The target was a bacterial monooxygenase.

Target sequence: MKPVAVVATVVARPGCEAAVEARLRALVAPSRTDKGCIRYVLHKSQDDPRVFVFMEAWESRALLQSHLETEHIAAWRADAPELIESMDVKVLDDIA

Starting nanobody sequence: QLQLQESGPGLVKPSETLSLTCTVSGGSVSAPNTYSGWIRQPPGKGLEWIGHIDDKGRTKYEPSLENRVTISVDTSKNQFSLKLSSVTAADTAVYYCARVKPPLGNFHRGQGTLVTVSS

Predicted starting complex, target first:
């Protein structure tokens, strides 16, 4: 199985920055216990208070998919449209 | 960069049809595994889901609106649209188009357009 990297960028709606941060922080502990999680770190942009980034690594694409099907991700996805402007997820291979 | 932009009249008379278009740039409206849809926010209220259309043309609508709503796609113009018939003052809201790509959950939303239903 080949590990994958993930970069997920979330942009909060204006005025929703604190609510988005709180919701994203709540994903960290459960996600780190999901099978196959190597790294799961939430970052806040130094330049734009609406921008948050997860930097992740998973043991395989299949285990990443299992993570995406968990109840804690489903709950976030149900609430996100009221709070965010966008979410962009990239799944990446290490190449260097 | 994928972008969505709403267009259409900002004022609609009661009993008429509200008609809005969303223009997609930086990506195809018919890309695989996409859901293109509409949400709205009435004054002082939260967001309300209206419905969506997937990349195969299958629609799903909010049950309370289902008999008044049509969502369609025009692939030649890279657009999708909303028609909401028989409008009343209760349909006054900011309307947003949005796009979701499962399974990763990529989400993009337009900036919104206010539609007022008034005589």
């Amino acid at each position: 199985m080949k590990p994958v990297a993930v970069v997920a960028t979330v942009v909060a709606r204006p005025g929703c920055e604190a609510a988005v941060e709180a919701r994203l922080r709540a994903l960290v502990a459960p996600s780190r216990t999901d099978k196959g999680c190597i790294r799961y770190v939430l970052h806040k942009s130094q330049d734009d208070p609406r921008v948050f980034v997860f930097m992740e690594a998973w043991e395989s694409r299949a285990l990443l998919q299992s993570h995406l099907e968990t109840e804690h991700i489903a709950a976030w996805r149900a609430d996100a449209p009221e709070l965010i402007e966008s979410m962009d997820v990239k799944v990446l291979d290490d190449i260097a | 960069q994928l972008q969505l932009q709403e267009s259409g009249p900002g004022l609609v008379k009661p009993s008429e049809t509200l008609s809005l278009t969303c223009t997609v740039s930086g990506g195809s409206v018919s890309a695989p595994n996409t859901y293109s849809g509409w949400i709205r926010q009435p004054p002082g209220k939260g967001l309300e889901w209206i419905g969506h259309i997937d990349d195969k043309g299958r629609t799903k609508y909010e049950p309370s609106l289902e008999n008044r709503v049509t969502i369609s796609v025009d692939t030649s113009k890279n657009q999708f649209s909303l028609k909401l018939s028989s409008v009343t003052a209760a349909d006054t809201a900011v309307y947003y188009c949005a796009r979701v790509k499962p399974p990763l959950g990529n989400f993009h939303r337009g900036q919104g357009t206010l539609v007022t239903v008034s005589s």

All structures and binding effects described here were computed rather than measured.

The first variant carried N106F, in the binder's CDR3 loop, where Asn106 rested against the target's Asp88 and Val89 and hydrogen-bonded to the Val89 backbone. When N106F was introduced into the starting design, predicted binding was greatly weakened, so that design remained the parent, the one on which further mutations were built. The variant could not be placed reliably on the target. A phenyl ring cannot replace the amide's hydrogen bond, and it may also have been too bulky beside this target strand.

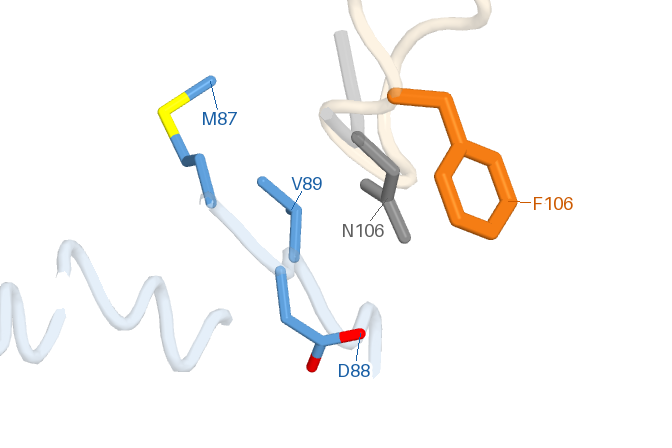
N106F is shown beside target Met87, Asp88 and Val89, with the old side chain gray, the new one orange and target residues blue. These views use one predicted model apiece and draw its polar contacts as dashes; the discussion ignores those that don't recur across predictions.

P103N changed a CDR3 proline that lay against target Gln65 and hydrogen-bonded through its backbone to target Arg77. Compared with the parent, the variant was predicted to bind tighter, and it became the new parent. Asn103 only grazed the target's Gln65, Leu68 and Arg77, while binder His108 gained contact with target Asp88. The local contacts hardly explain the gain, though removing proline's ring may have let the loop settle differently.

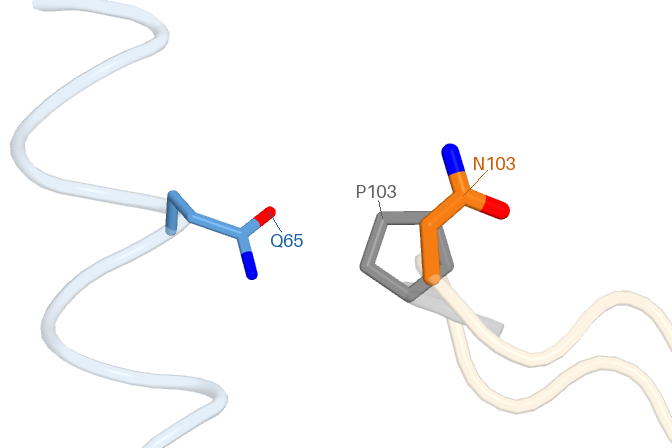
P103N is shown with target Gln65.

G105A added a methyl group to a CDR3 glycine that only brushed target Arg77 and Met87. In the prediction, this variant looked like neither a better nor a worse binder than the parent, and it was not kept. Ala105 leaned on target Arg77, but binder Leu104 lost its contacts with target Val89 and Val91, so gain and loss may have cancelled.

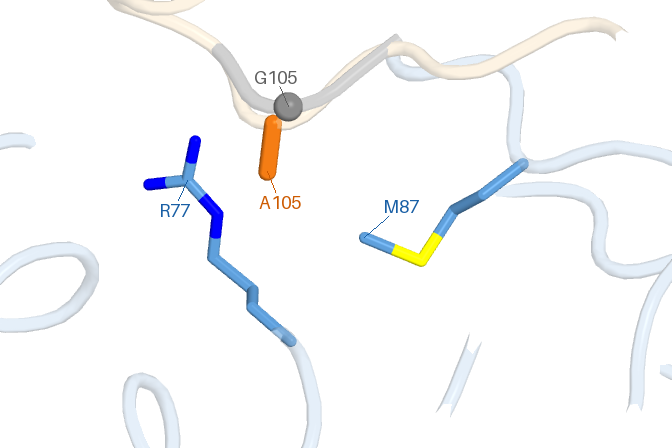
G105A is shown with target Arg77 and Met87.

N106Y replaced the binder asparagine that touched target Asp88 and Val89 and bonded to the latter's backbone. With this mutation in the parent, modelled binding was severely weakened, and the parent stayed. No trustworthy arrangement of the complex emerged. Tyrosine can form hydrogen bonds, but its hydroxyl probably lay too far out to stand in for a short amide.

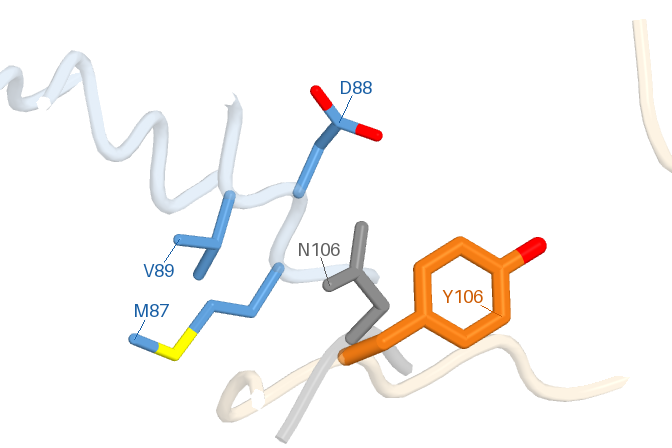
N106Y is shown with target Met87, Asp88 and Val89.

N103Q+F107I altered two CDR3 residues. Asn103 had grazed target Gln65, Leu68 and Arg77, while Phe107 had lain against target Ile84 and Glu85 and shared a backbone-to-backbone hydrogen bond with target Met87. Against the parent, the variant was expected to bind more weakly, and it was dropped. Gln103 kept the same light contacts, whereas Ile107 kept the backbone bond but lost the packing. That points toward the missing ring, although the two mutations were not separated.

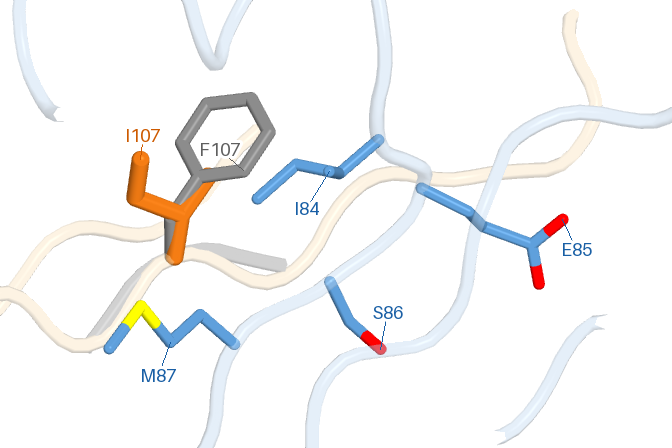
F107I is shown with target Ile84, Glu85, Ser86 and Met87.

G105Y put a large aromatic side chain on the binder glycine that skimmed target Arg77 and Met87. The modelled variant looked like a better binder than the parent and took its place. Tyr105 packed against Arg77 and Ala80 on a target helix and Met87 on a target strand. Bridging these elements, which alanine had not done, probably outweighed two losses: the bond from binder Leu104's backbone to target Arg77, and binder His108's contact with target Asp88.

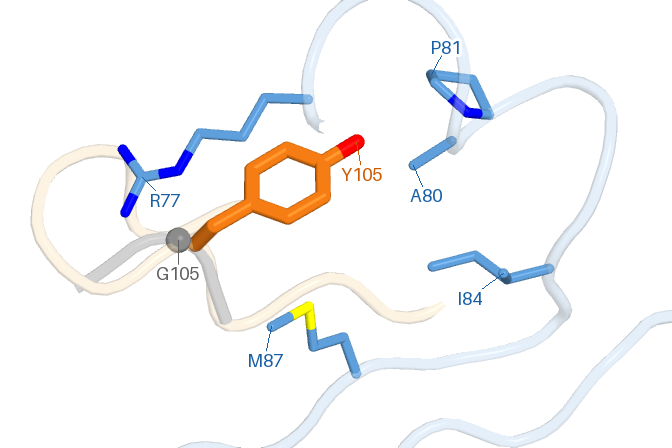
G105Y is shown with target Arg77, Ala80, Pro81, Ile84 and Met87.

P102N+Y105L replaced CDR3 Pro102, whose backbone hydrogen-bonded to target Arg77, and the tyrosine covering target Arg77, Ala80 and Met87. When the pair was introduced, computed binding was weakened, and the parent was retained. Asn102 made no lasting contact, and Leu105 touched target Leu68, Ile73 and Met87. Binder His108 regained target Asp88, but binder Leu104 lost target Val91. Both mutated positions had let go of Arg77, a plausible cost that cannot be assigned to either alone.

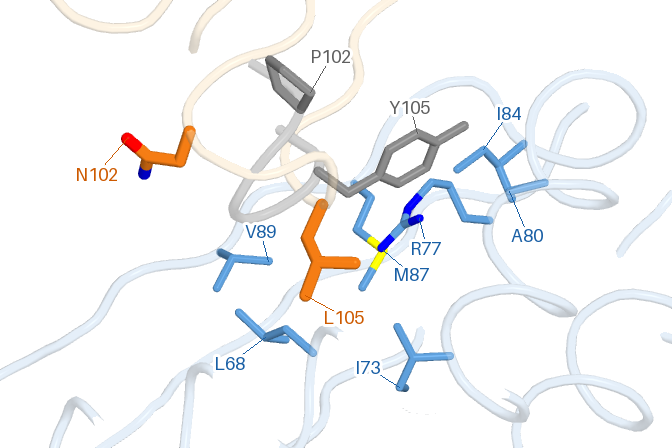
P102N+Y105L is shown with target residues including Leu68, Ile73, Arg77, Ala80 and Met87.

L104P+N106H changed the CDR3 leucine lying on target Val89 and Val91, along with the asparagine that touched target Asp88 and bonded to the Val89 backbone. Relative to the parent, the variant was predicted to bind more weakly and was set aside. Pro104 reached only Val89, and His106 hydrogen-bonded to Asp88 instead. Binder Tyr105 gained packing and a backbone bond with Val89, and the backbone of framework Leu47 bonded to target Glu82. These additions apparently did not repay what the two original side chains had supplied.

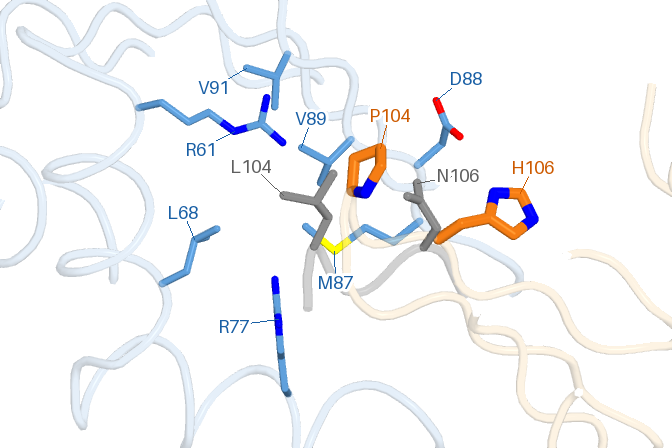
L104P+N106H is shown with target residues including Asp88, Val89 and Val91.

T34V+H108N combined a mutation in CDR1, where Thr34 had no persistent target contact, with one in CDR3, where His108 rested on target Ser86. By prediction, the variant looked like a better binder than the parent, and both mutations were carried forward. Val34 likewise made no stable contact, and Asn108 only brushed target Glu85 and Ser86. The contacts do not explain the improvement, and either mutation could have been responsible.

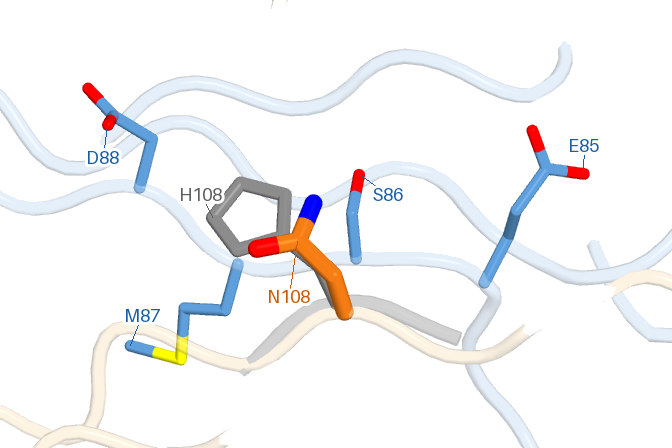
H108N is shown with target Glu85, Ser86, Met87 and Asp88.

N106F was then tried in this new parent, whose Asn106 still hydrogen-bonded to the backbone of target Val89. With phenylalanine introduced, predicted binding was sharply weakened, and the variant was discarded. It again had no dependable placement, suggesting that the intervening mutations had not relieved the need for asparagine.

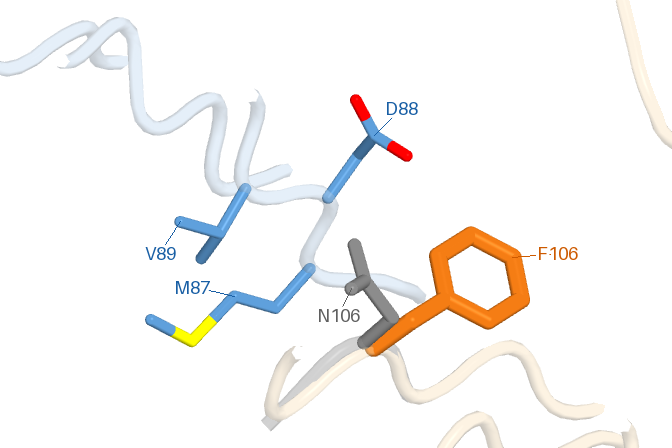
N106F is shown with target Met87, Asp88 and Val89.

N106V+F107I removed that same amide together with the binder's Phe107 ring, which now lay against target Pro81, Ile84 and Glu85 while the residue's backbone paired with target Met87. Set against the parent, the variant was computed to bind far more weakly and was not kept. Its position on the target was uncertain. Valine's side chain cannot hydrogen-bond and isoleucine lacks a broad, flat face, so both mutations may have contributed.

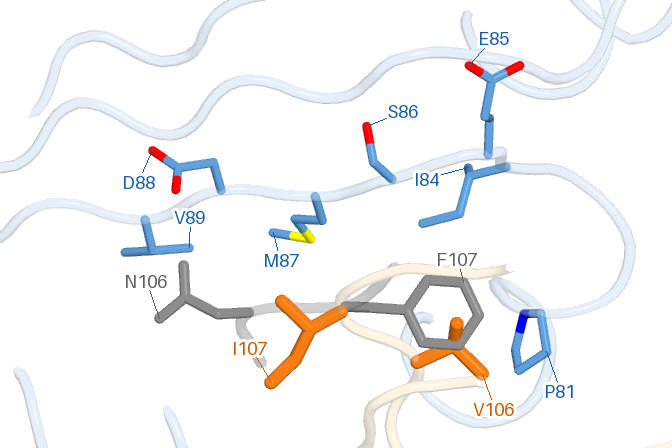
N106V+F107I is laid onto the parent's pose, with target residues including Pro81, Ile84, Met87 and Val89.

N108E placed a negative charge where binder Asn108 lightly touched target Glu85 and Ser86. The modelled variant looked like a much worse binder than the parent, which stayed in place. Glu108 made the same faint contacts, so packing offers no explanation. Repulsion from the acidic target strand, which carries Glu85 and Asp88, is a reasonable inference, since charges interact without touching.

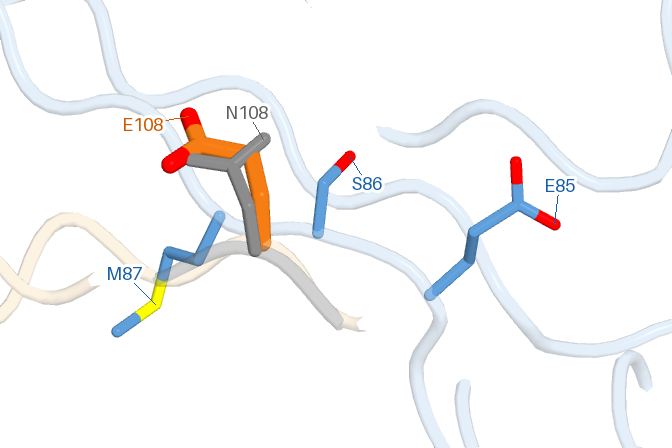
N108E is shown with target Glu85, Ser86 and Met87.

Y105P+F107M exchanged two binder aromatics: Tyr105, on target Arg77, Ala80 and Met87, and Phe107, on target Pro81, Ile84 and Glu85. When both mutations entered the parent, expected binding was greatly weakened, and neither was retained. No reliable complex was obtained. Losing two rings probably removed much of the packing, and proline may also have distorted the loop.

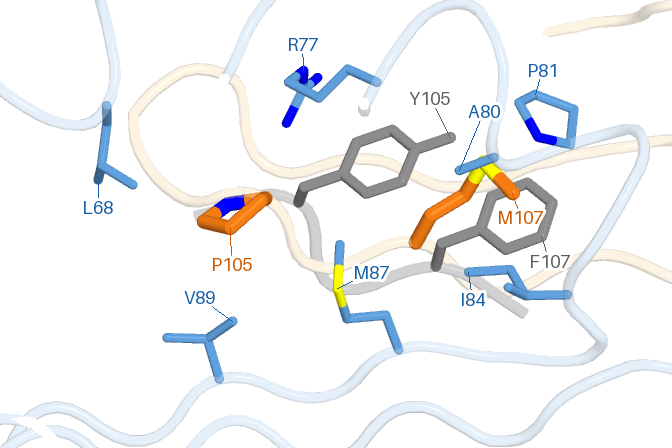
Y105P+F107M is shown with target residues including Arg77, Ala80, Pro81, Ile84 and Met87.

F107L changed only the binder phenylalanine that covered target Pro81, Ile84 and Glu85 and paired with the backbone of target Met87. Versus the parent, this variant was predicted to bind far more weakly, and it was dropped. Leu107 kept all of those contacts except Glu85. Further along the binder's loop, however, Pro102 and Asn103 lost their backbone bonds to target Arg77, and Asn103 lost a hydrogen bond it made to target Gln65 in the parent. The ring may therefore have helped position the whole loop, a job that a smaller hydrophobic side chain could not do.

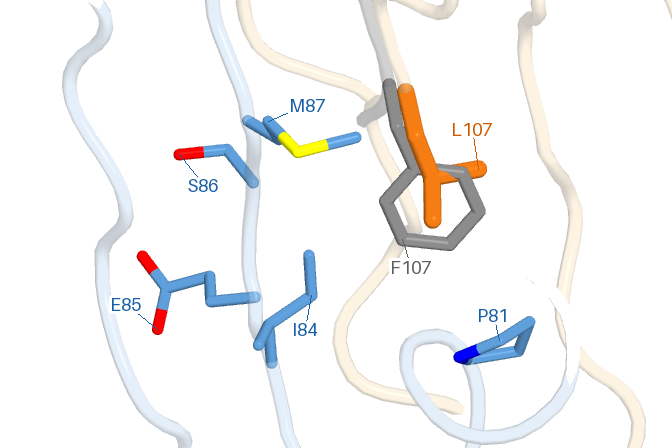
F107L is shown with target Pro81, Ile84, Glu85, Ser86 and Met87.

N106M substituted a flexible, nonpolar side chain for the binder amide bonded to the backbone of target Val89. In the computation, the variant looked like a far worse binder than the parent and was rejected. It found no convincing position on the target. Because flexible methionine fared poorly just as the rigid aromatics had, the lost hydrogen bond seems a likely common cause, although all three are also larger than asparagine.

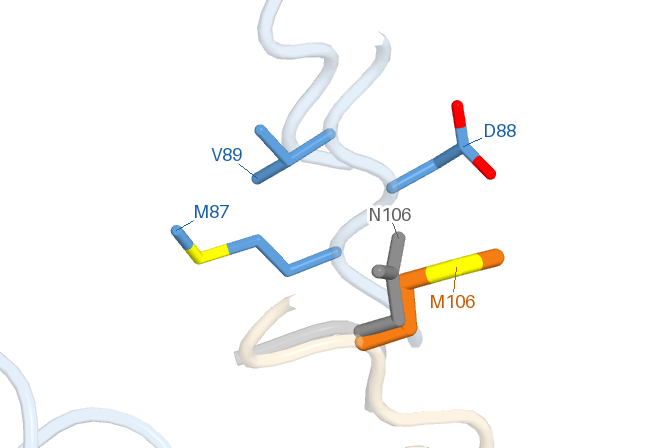
N106M is shown with target Met87, Asp88 and Val89.

F107Y+N108R added a hydroxyl to the binder ring lying on target Pro81, Ile84 and Glu85, and put a positive charge where Asn108 skimmed target Glu85 and Ser86. With these mutations introduced, predicted binding was left essentially unchanged, and the parent was kept. Tyr107 held Ile84, Glu85 and the backbone bond to target Met87 but lost Pro81, while Arg108 made only the same light contacts. This fits a preference for a ring at 107 and against an acid at 108, though one mutation could have masked the other's effect.

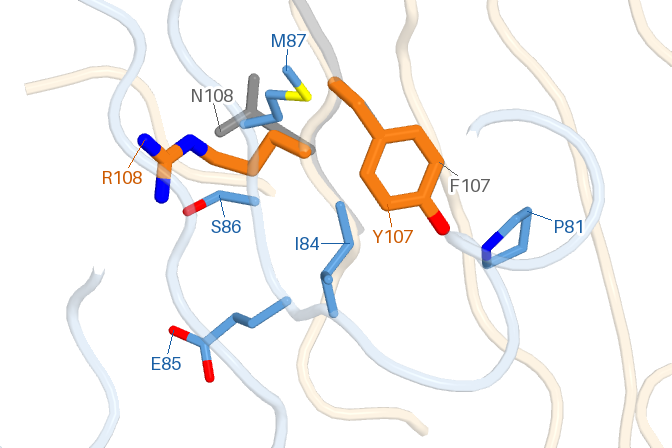
F107Y+N108R is shown with target Pro81, Ile84, Glu85, Ser86 and Met87.

N106T+F107L replaced the binder asparagine bonded to target Val89 and the phenylalanine resting on target Pro81, Ile84 and Glu85. Compared with the parent, the variant was expected to bind much more weakly and was not adopted. Its placement was too uncertain for contacts to be read. F107L had been very costly alone, so this result says little about whether threonine's hydroxyl could substitute for the amide.

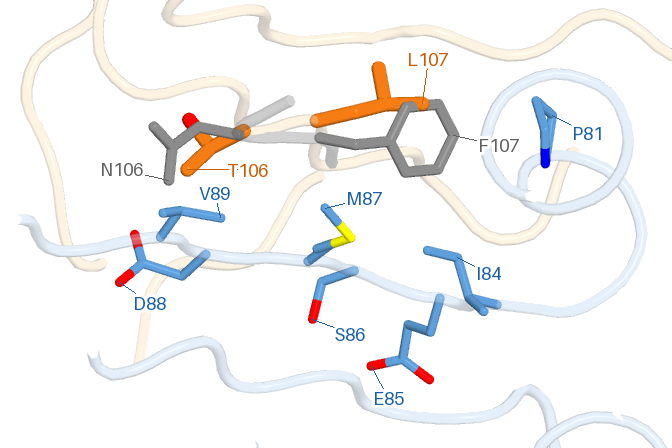
N106T+F107L is shown with target residues including Pro81, Ile84, Glu85 and Val89.

The best design overall was P103N+G105Y+T34V+H108N. It was predicted to bind far better than the starting nanobody, and its interface was modelled with confidence.

Final sequence: QLQLQESGPGLVKPSETLSLTCTVSGGSVSAPNVYSGWIRQPPGKGLEWIGHIDDKGRTKYEPSLENRVTISVDTSKNQFSLKLSSVTAADTAVYYCARVKPNLYNFNRGQGTLVTVSS

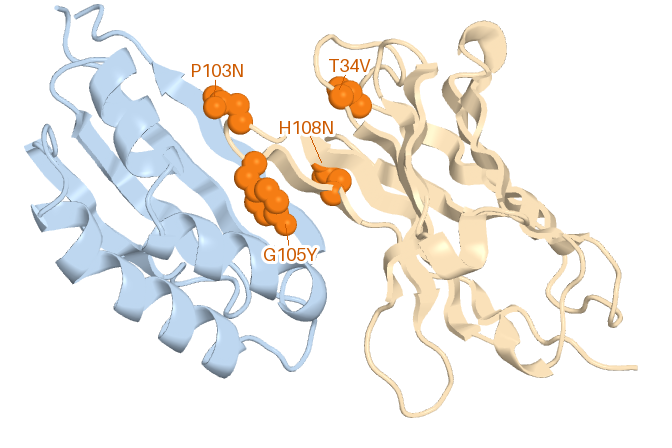
The whole final complex is shown with the target pale blue, the binder pale orange and the side chains that differ from the start as orange spheres.

The predictions favored a binder whose CDR3 ran along the target strand from Glu85 to Val91 while also reaching the neighboring helical residues. Hydrogen bonds to that strand's backbone came from the binder's Asn106 side chain, to Val89, and from the backbones of Phe107 and framework Arg109, to Met87 and Glu85 respectively. Arg109 also bonded to the backbone of target Pro81 and lay against target Arg13 despite their like charges, while framework Leu47 rested on target Pro81 and Glu82. Neither framework position was varied, so their preferences remain unknown.

Around those bonds, the predictions favored aromatic rings at binder positions 105 and 107, with tyrosine spanning target Arg77, Ala80 and Met87, and phenylalanine covering target Pro81, Ile84 and Glu85. Asparagine was preferred to proline at 103, where it ultimately bonded to target Gln65 and Arg77. Binder Leu104 supplied hydrophobic contact with target Val89 and Val91, and Pro102 a backbone bond to target Arg77, though each was only changed as part of a pair. The changes to avoid, by these predictions, were bulky or nonpolar replacements for the binder's Asn106, aliphatic side chains at 107, and a negative charge at 108.